# Side-chain changes in a minibinder against TsaE

The target was the tRNA threonylcarbamoyladenosine biosynthesis protein TsaE from a Candidatus Rokubacteria bacterium.

Target sequence: MSSRRSPRRSRGSVATTTELRTTSAEQTEAAGERLAAALGPGDVVALVGELGAGKTCFIQGLVRGLGATTRATSPTFVLINQYRGRVPIYHVDAYRTQSLGELFDIGVAELLSSDGVTIVEWAEMLLPLLPSGTIEVRIAGVGDEPRTITMRRLDLAR

Starting binder sequence: MRKLTKKERNRFLKEMAYFLDGRVNPEALRITLHPDGRLEVVVYSTSDEEENEALERILESVKERYRRFIAEVEREEREAQ

Predicted starting complex, target first:
Amino acid sequence: MSSRRSPRRSRGSVATTTELRTTSAEQTEAAGERLAAALGPGDVVALVGELGAGKTCFIQGLVRGLGATTRATSPTFVLINQYRGRVPIYHVDAYRTQSLGELFDIGVAELLSSDGVTIVEWAEMLLPLLPSGTIEVRIAGVGDEPRTITMRRLDLAR
Amino acid sequence: MRKLTKKERNRFLKEMAYFLDGRVNPEALRITLHPDGRLEVVVYSTSDEEENEALERILESVKERYRRFIAEVEREEREAQ
Repeated sequence: MSSRRSPRRSRGSVATTTELRTTSAEQTEAAGERLAAALGPGDVVALVGELGAGKTCFIQGLVRGLGATTRATSPTFVLINQYRGRVPIYHVDAYRTQSLGELFDIGVAELLSSDGVTIVEWAEMLLPLLPSGTIEVRIAGVGDEPRTITMRRLDLAR
Repeated sequence: MRKLTKKERNRFLKEMAYFLDGRVNPEALRITLHPDGRLEVVVYSTSDEEENEALERILESVKERYRRFIAEVEREEREAQ
């Protein structure tokens, strides 16, 4: 067994942060669609941001960019939507869940190591348990403000 | 020790989910259980001494739970023979 406290590091990989600004829902959706080109089986995308920041809009772009013909919507009474593109797409919306335990009771652990792309909307409480290599997408801005979208891969273990 | 299965790793993640819930700022740490059984914990310390002390206590409990989990997996492996 080994465990240790360490600062962020990038030995053997390069942590790349991409930042962009969008001024419309269409631009935010386009940003998601562009990210989808880099995604494949086993990838996890974690969306973080305030209500109204554009997380669902970004996700609509992701799902379309992965080749799904069904337009993504946020679940209202269902915590997980599933779409089919070039791979399975699992869309988890943690907005209505009240605890990490609840998320894991519904099977999130299996989705974090799935055969497709898993998209976690409202991912803030899951951050400590997301797998290495997860793409964190942080969207800042609300209302009429431009959005700042920051995308980075969480540190790879090794 | 042999590599951990996905089911075993997911079992540990679920225990961590229940333990960490409501106890920690989610941006203050990340926990990864590797297939070879190694536990990796990354901590993002703050200038708030009390928050850092609370994090240290949480980390000790995580280590204890990890040791117990590994012992459980090893016991199950012996009993399956």

All structures and binding changes described here were computational predictions, not experimental observations.

## D36S

The starting design served as the first reference. D36S changed a binder loop aspartate that only grazed target R158. Its predicted effect was to lower affinity, so the reference was kept. S36 made no lasting contact, and binder R38 no longer lay near R158. The aspartate may have helped offset those neighbouring positive charges.

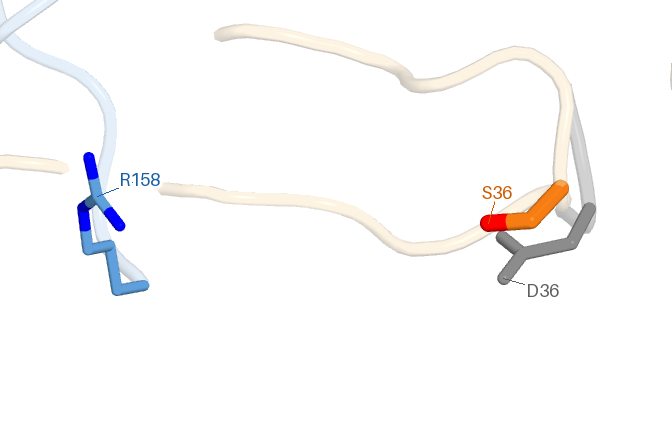
D36S near target R158, with the old side chain in gray, the new one in orange and target residues in blue. These views use one predicted model apiece and draw its polar contacts as dashes; the description keeps to bonds found in a majority of the models.

## E27D

E27D shortened a binder loop residue that lay against target L127 and formed a salt bridge with target R138. Predicted binding was severely impaired, and the change was discarded. No reliable complex emerged. Aspartate preserved the charge but probably lacked the reach to serve both partners.

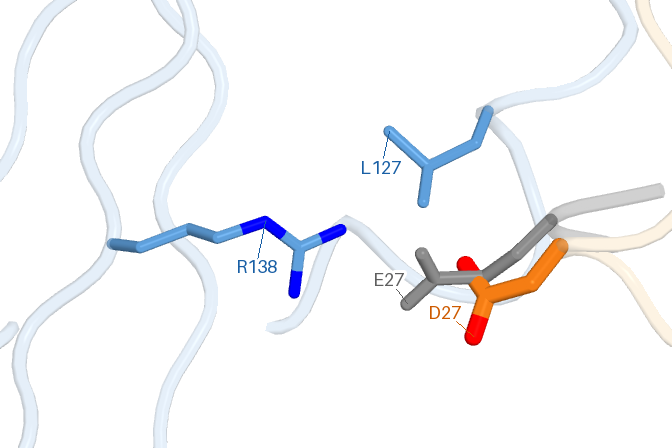
E27D with target L127 and R138.

## K14I

K14, in the binder's first helix, rested on target F104 and paired with target D105. K14I was predicted to hurt binding badly and was dropped. The variant could not be placed on the target with confidence. Isoleucine offered a greasy surface for F104 but no charge for D105, suggesting that the site needed both.

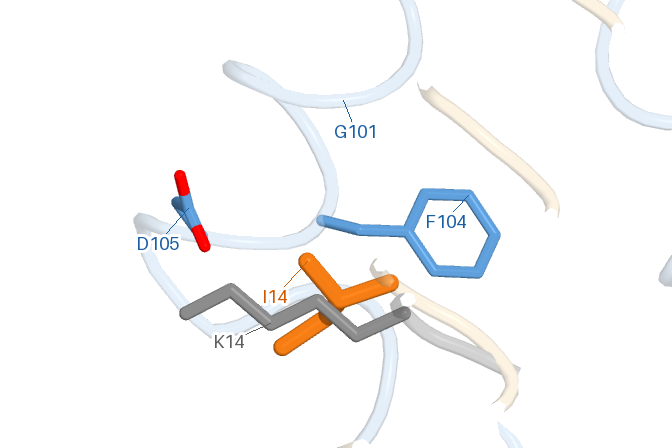
K14I with target G101, F104 and D105.

## D21G

Binder loop residue D21 touched target S99 and L100 and hydrogen-bonded to the L100 backbone. The D21G mutation greatly compromised predicted affinity and was not retained. No dependable binding mode remained. Glycine removed a hydrogen-bond acceptor from the start of a target helix and may also have loosened the loop.

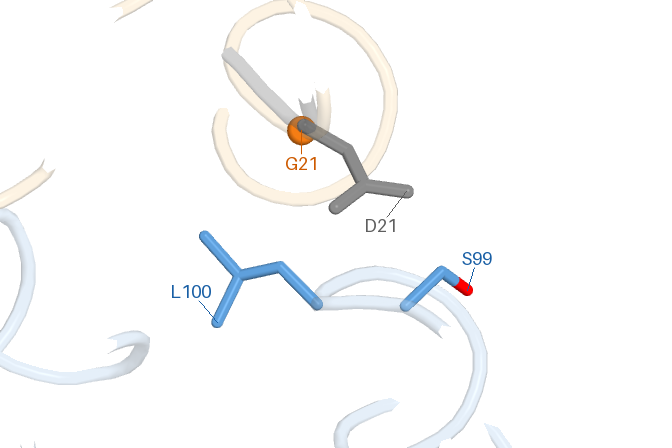
D21G with target S99 and L100.

## R30Q

R30, on the binder's first strand, lay against target P128 and L154. The computed effect of R30Q was a large loss of affinity, and arginine stayed. The variant's placement was uncertain. Glutamine, shorter and neutral, presumably could not replace a long side chain with a charged tip.

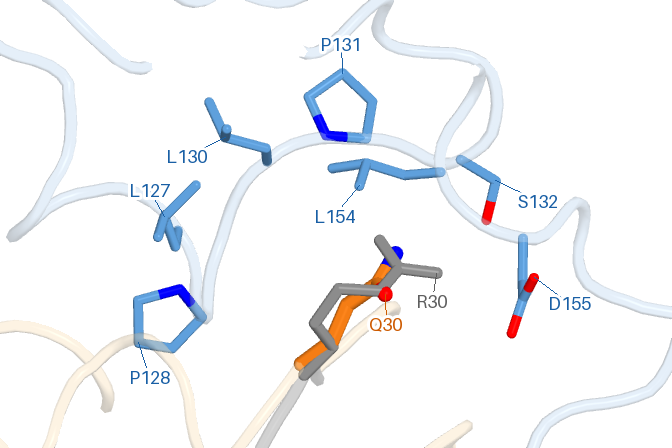
R30Q, overlaid on the reference pose, with target L127, P128, L130, P131, S132, L154 and D155.

## Y18N

Y18, in the binder's first helix, covered target G101 and D105 and hydrogen-bonded to D105. Modelled binding under Y18N was much weaker, so the reference stood. No convincing complex was found. Asparagine could form hydrogen bonds, but probably lacked the reach and flat surface of a ring.

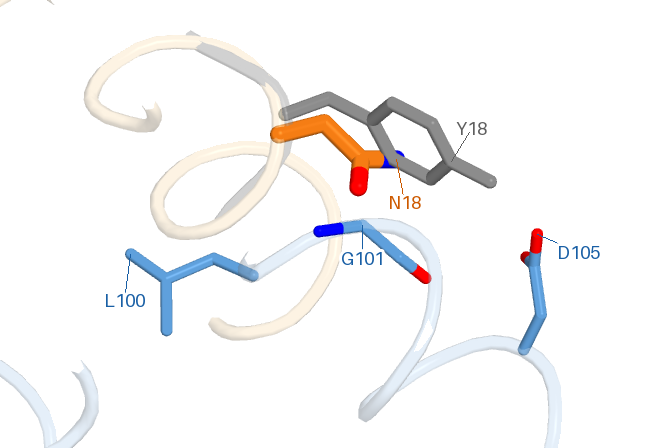
Y18N, overlaid on the reference pose, with target L100, G101 and D105.

## D21N

D21N put an amide in place of the binder carboxylate beside target S99 and L100. It was predicted to hurt binding severely and was rejected. The variant found no trustworthy position on the target. Since size hardly changed, the loss pointed to the charge or the second acceptor oxygen, both well suited to backbone NH groups at the start of a helix.

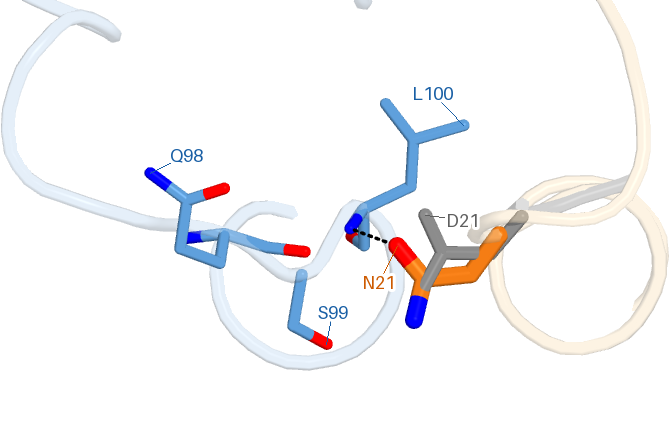
D21N with target Q98, S99 and L100.

## R30M

R30M replaced the binder arginine lying across target P128 and L154. The mutation sharply reduced expected affinity and was set aside. Again the complex was poorly defined. Methionine could mimic arginine's hydrocarbon stem, so this result and R30Q together implicated the guanidinium group.

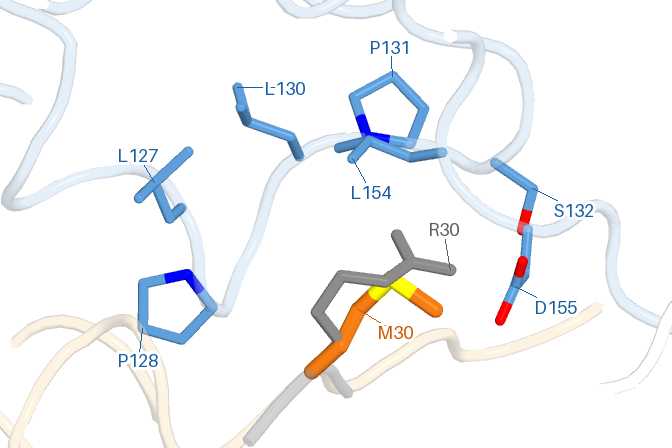
R30M, overlaid on the reference pose, with target L127, P128, L130, P131, S132, L154 and D155.

## L20V

L20, in the binder's first helix, made only glancing contact with target P128 and L129. L20V lowered predicted affinity greatly, and leucine was kept. No credible binding mode survived. Such light contacts hardly explained the loss, although the β-branched valine might have disturbed the helix.

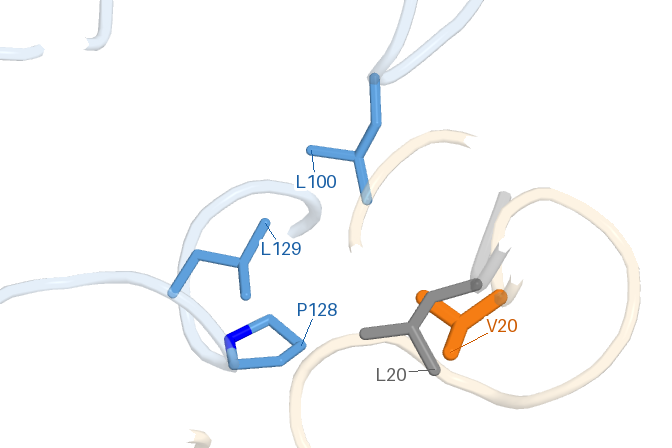
L20V, overlaid on the reference pose, with target L100, P128 and L129.

## K6A

K6, early in the binder's first helix, touched target S113 and hydrogen-bonded to its backbone. Predicted binding was impaired by K6A, and the change was not adopted. A6 had no persistent partner, the binder shifted, and its R38 left the vicinity of target R158. The lysine had probably tethered this end of the helix.

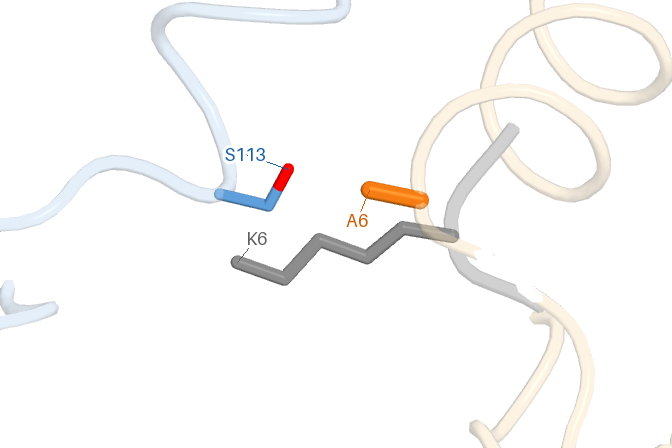
K6A with target S113.

## Y44M

Y44, on the binder's second strand, had no consistent contact with the target. Y44M was computed to hurt binding greatly and was abandoned. The variant gave no reliable complex. The reference's contacts did not explain this, though the ring may have supported the binder's own fold.

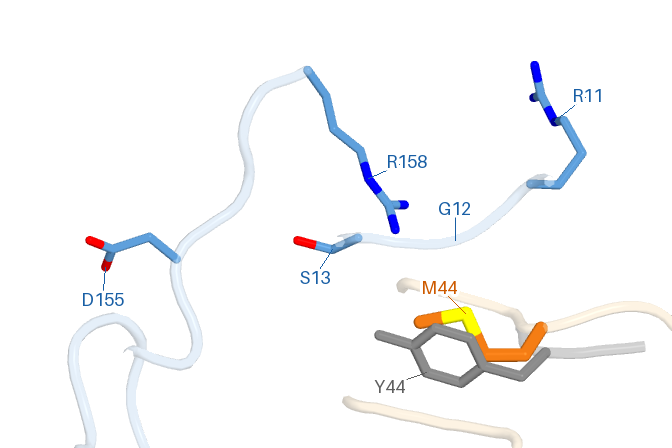
Y44M with target R11, G12, S13, D155 and R158.

## L20Y

L20Y enlarged the binder leucine that brushed target P128 and L129. The mutation strongly compromised predicted affinity and was discarded. No well-defined placement emerged. With both valine and tyrosine disfavored, the position seemed to require leucine's particular shape, perhaps for packing within the binder.

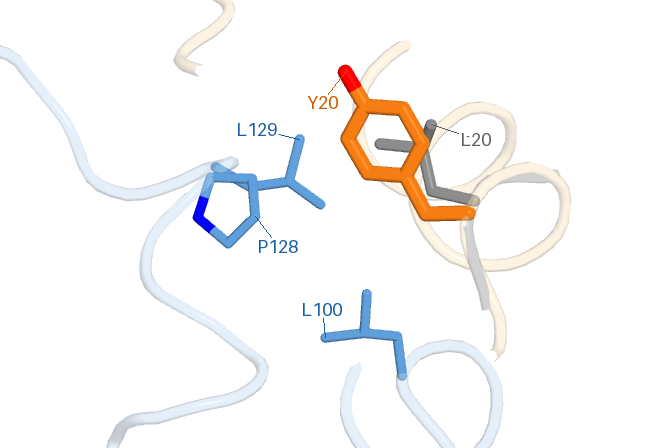
L20Y with target L100, P128 and L129.

## T32Q

T32, on the binder's first strand, only just reached target S132. The predicted effect of T32Q was to raise affinity, and this variant became the reference. Q32 hydrogen-bonded to S132 and rested against target L156. The binder shifted: its R30 gained a hydrogen bond to the target L127 backbone, its I31 met target L129, and its R38 was no longer close to the like-charged target R158. The longer amide probably spanned a gap that threonine could not, allowing the strand to seat better.

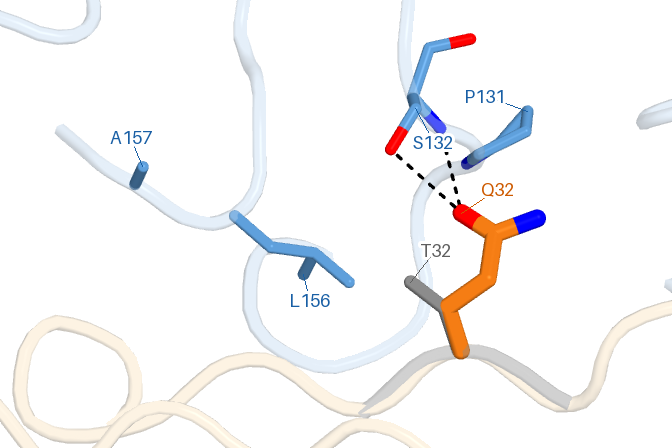
T32Q with target P131, S132, L156 and A157.

## V42E

In the T32Q reference, V42 on the binder's second strand touched target L156. Modelled binding was improved by V42E, making T32Q/V42E the reference. E42 lay against target S6 instead, and binder Q32 gained packing with target S132. Binder E40 lost contact with L156, and binder R30 lost a hydrogen bond to the target D155 backbone. An acidic side chain plausibly suited the arginine-rich N-terminal segment around S6.

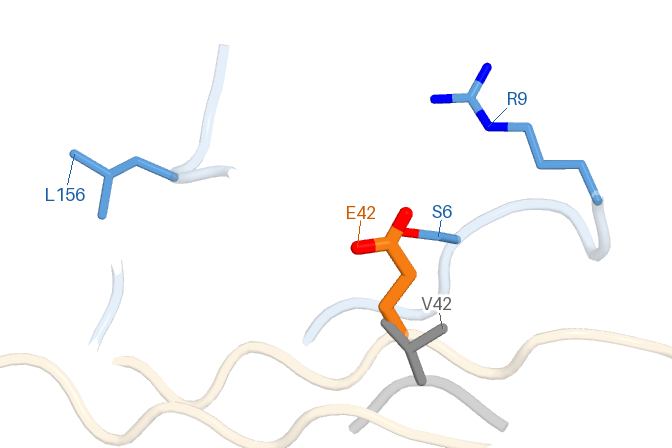
V42E with target S6, R9 and L156.

## Y18H

Y18H exchanged the binder ring that lay on target G101 and D105 and hydrogen-bonded to D105. It was predicted to help binding, and T32Q/V42E/Y18H became the reference. H18 kept the G101 contact and the D105 hydrogen bond, and added a hydrogen bond to the G101 backbone. Binder D21 also bonded to that backbone, binder E27 packed against target R11, and the binder Y44 backbone bonded to target R8. Unlike asparagine, histidine retained a flat ring, and its nitrogens were apparently well spaced for both partners.

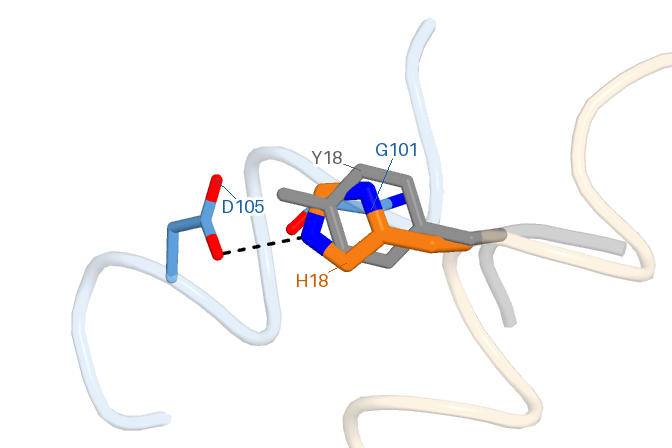
Y18H with target G101 and D105.

## D21T

Binder D21 now touched target S99 and L100 and hydrogen-bonded to S99 and to the L100 and G101 backbone. The D21T mutation reduced predicted affinity and was not carried forward. T21 still touched S99 and kept the backbone bonds, but lost the S99 hydrogen bond and the packing against L100. Binder E27 also lost its packing and salt bridge with target R11, and binder Y44 its bond to target R8. A neutral hydroxyl seemed only a partial substitute for the carboxylate.

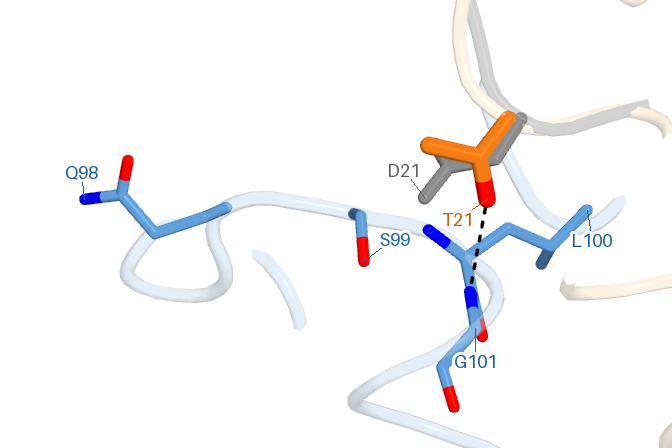
D21T with target Q98, S99, L100 and G101.

## R30M in the T32Q/V42E/Y18H reference

Here binder R30 touched target L154, hydrogen-bonded to the backbone of target L127 and L130, and formed a salt bridge with target D155. R30M again caused a large fall in predicted affinity, leaving the reference unchanged. The variant could not be positioned reliably. Methionine could supply none of those polar interactions, which likely accounted for the loss.

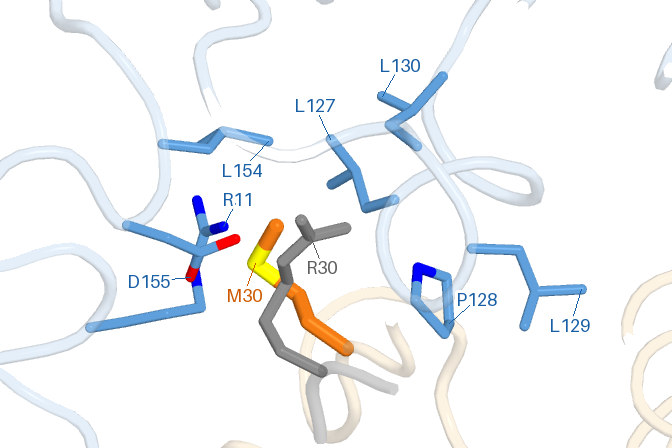
R30M, overlaid on the reference pose, with target R11, L127, P128, L129, L130, L154 and D155.

## The final design

The best design was T32Q/V42E/Y18H. It was predicted to bind far better than the start, with a confidently modelled interface.

Final binder sequence: MRKLTKKERNRFLKEMAHFLDGRVNPEALRIQLHPDGRLEVEVYSTSDEEENEALERILESVKERYRRFIAEVEREEREAQ

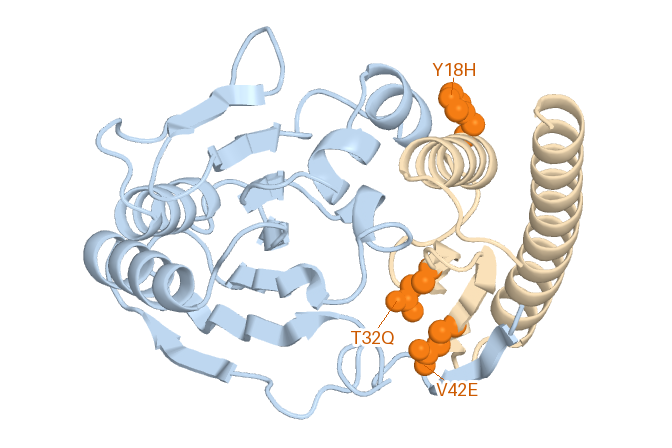
The final complex, with the target in pale blue, the binder in pale orange and the changed side chains as orange spheres.

## What the predictions favored

Along the target surface from S99 to S113, the predictions favored precise polar partners. Binder position 21 needed aspartate for the start of the target helix, and position 18 did best with histidine bridging target G101 and D105. Lysine was preferred at binder position 14, for target F104 and D105, and at position 6, for target S113.

Around target L127 to S132, reach mattered. The favored binder residues were glutamate at 27 for target R11 and R138, arginine at 30 for the target backbone and D155, and glutamine at 32 for target S132. Binder M16, L20 and I31 gave target L129 a hydrophobic surround.

In the final model, the binder's second strand paired with the target's N-terminal segment. Glutamate was favored at binder position 42, where it formed salt bridges with target R4 and R158.

The predictions argued against shortening or neutralizing the charged anchors, even conservatively, and against giving up the ring at binder position 18. They also disfavored the replacements tried at binder L20, D36 and Y44, whose sparse starting contacts had been a poor guide to their importance.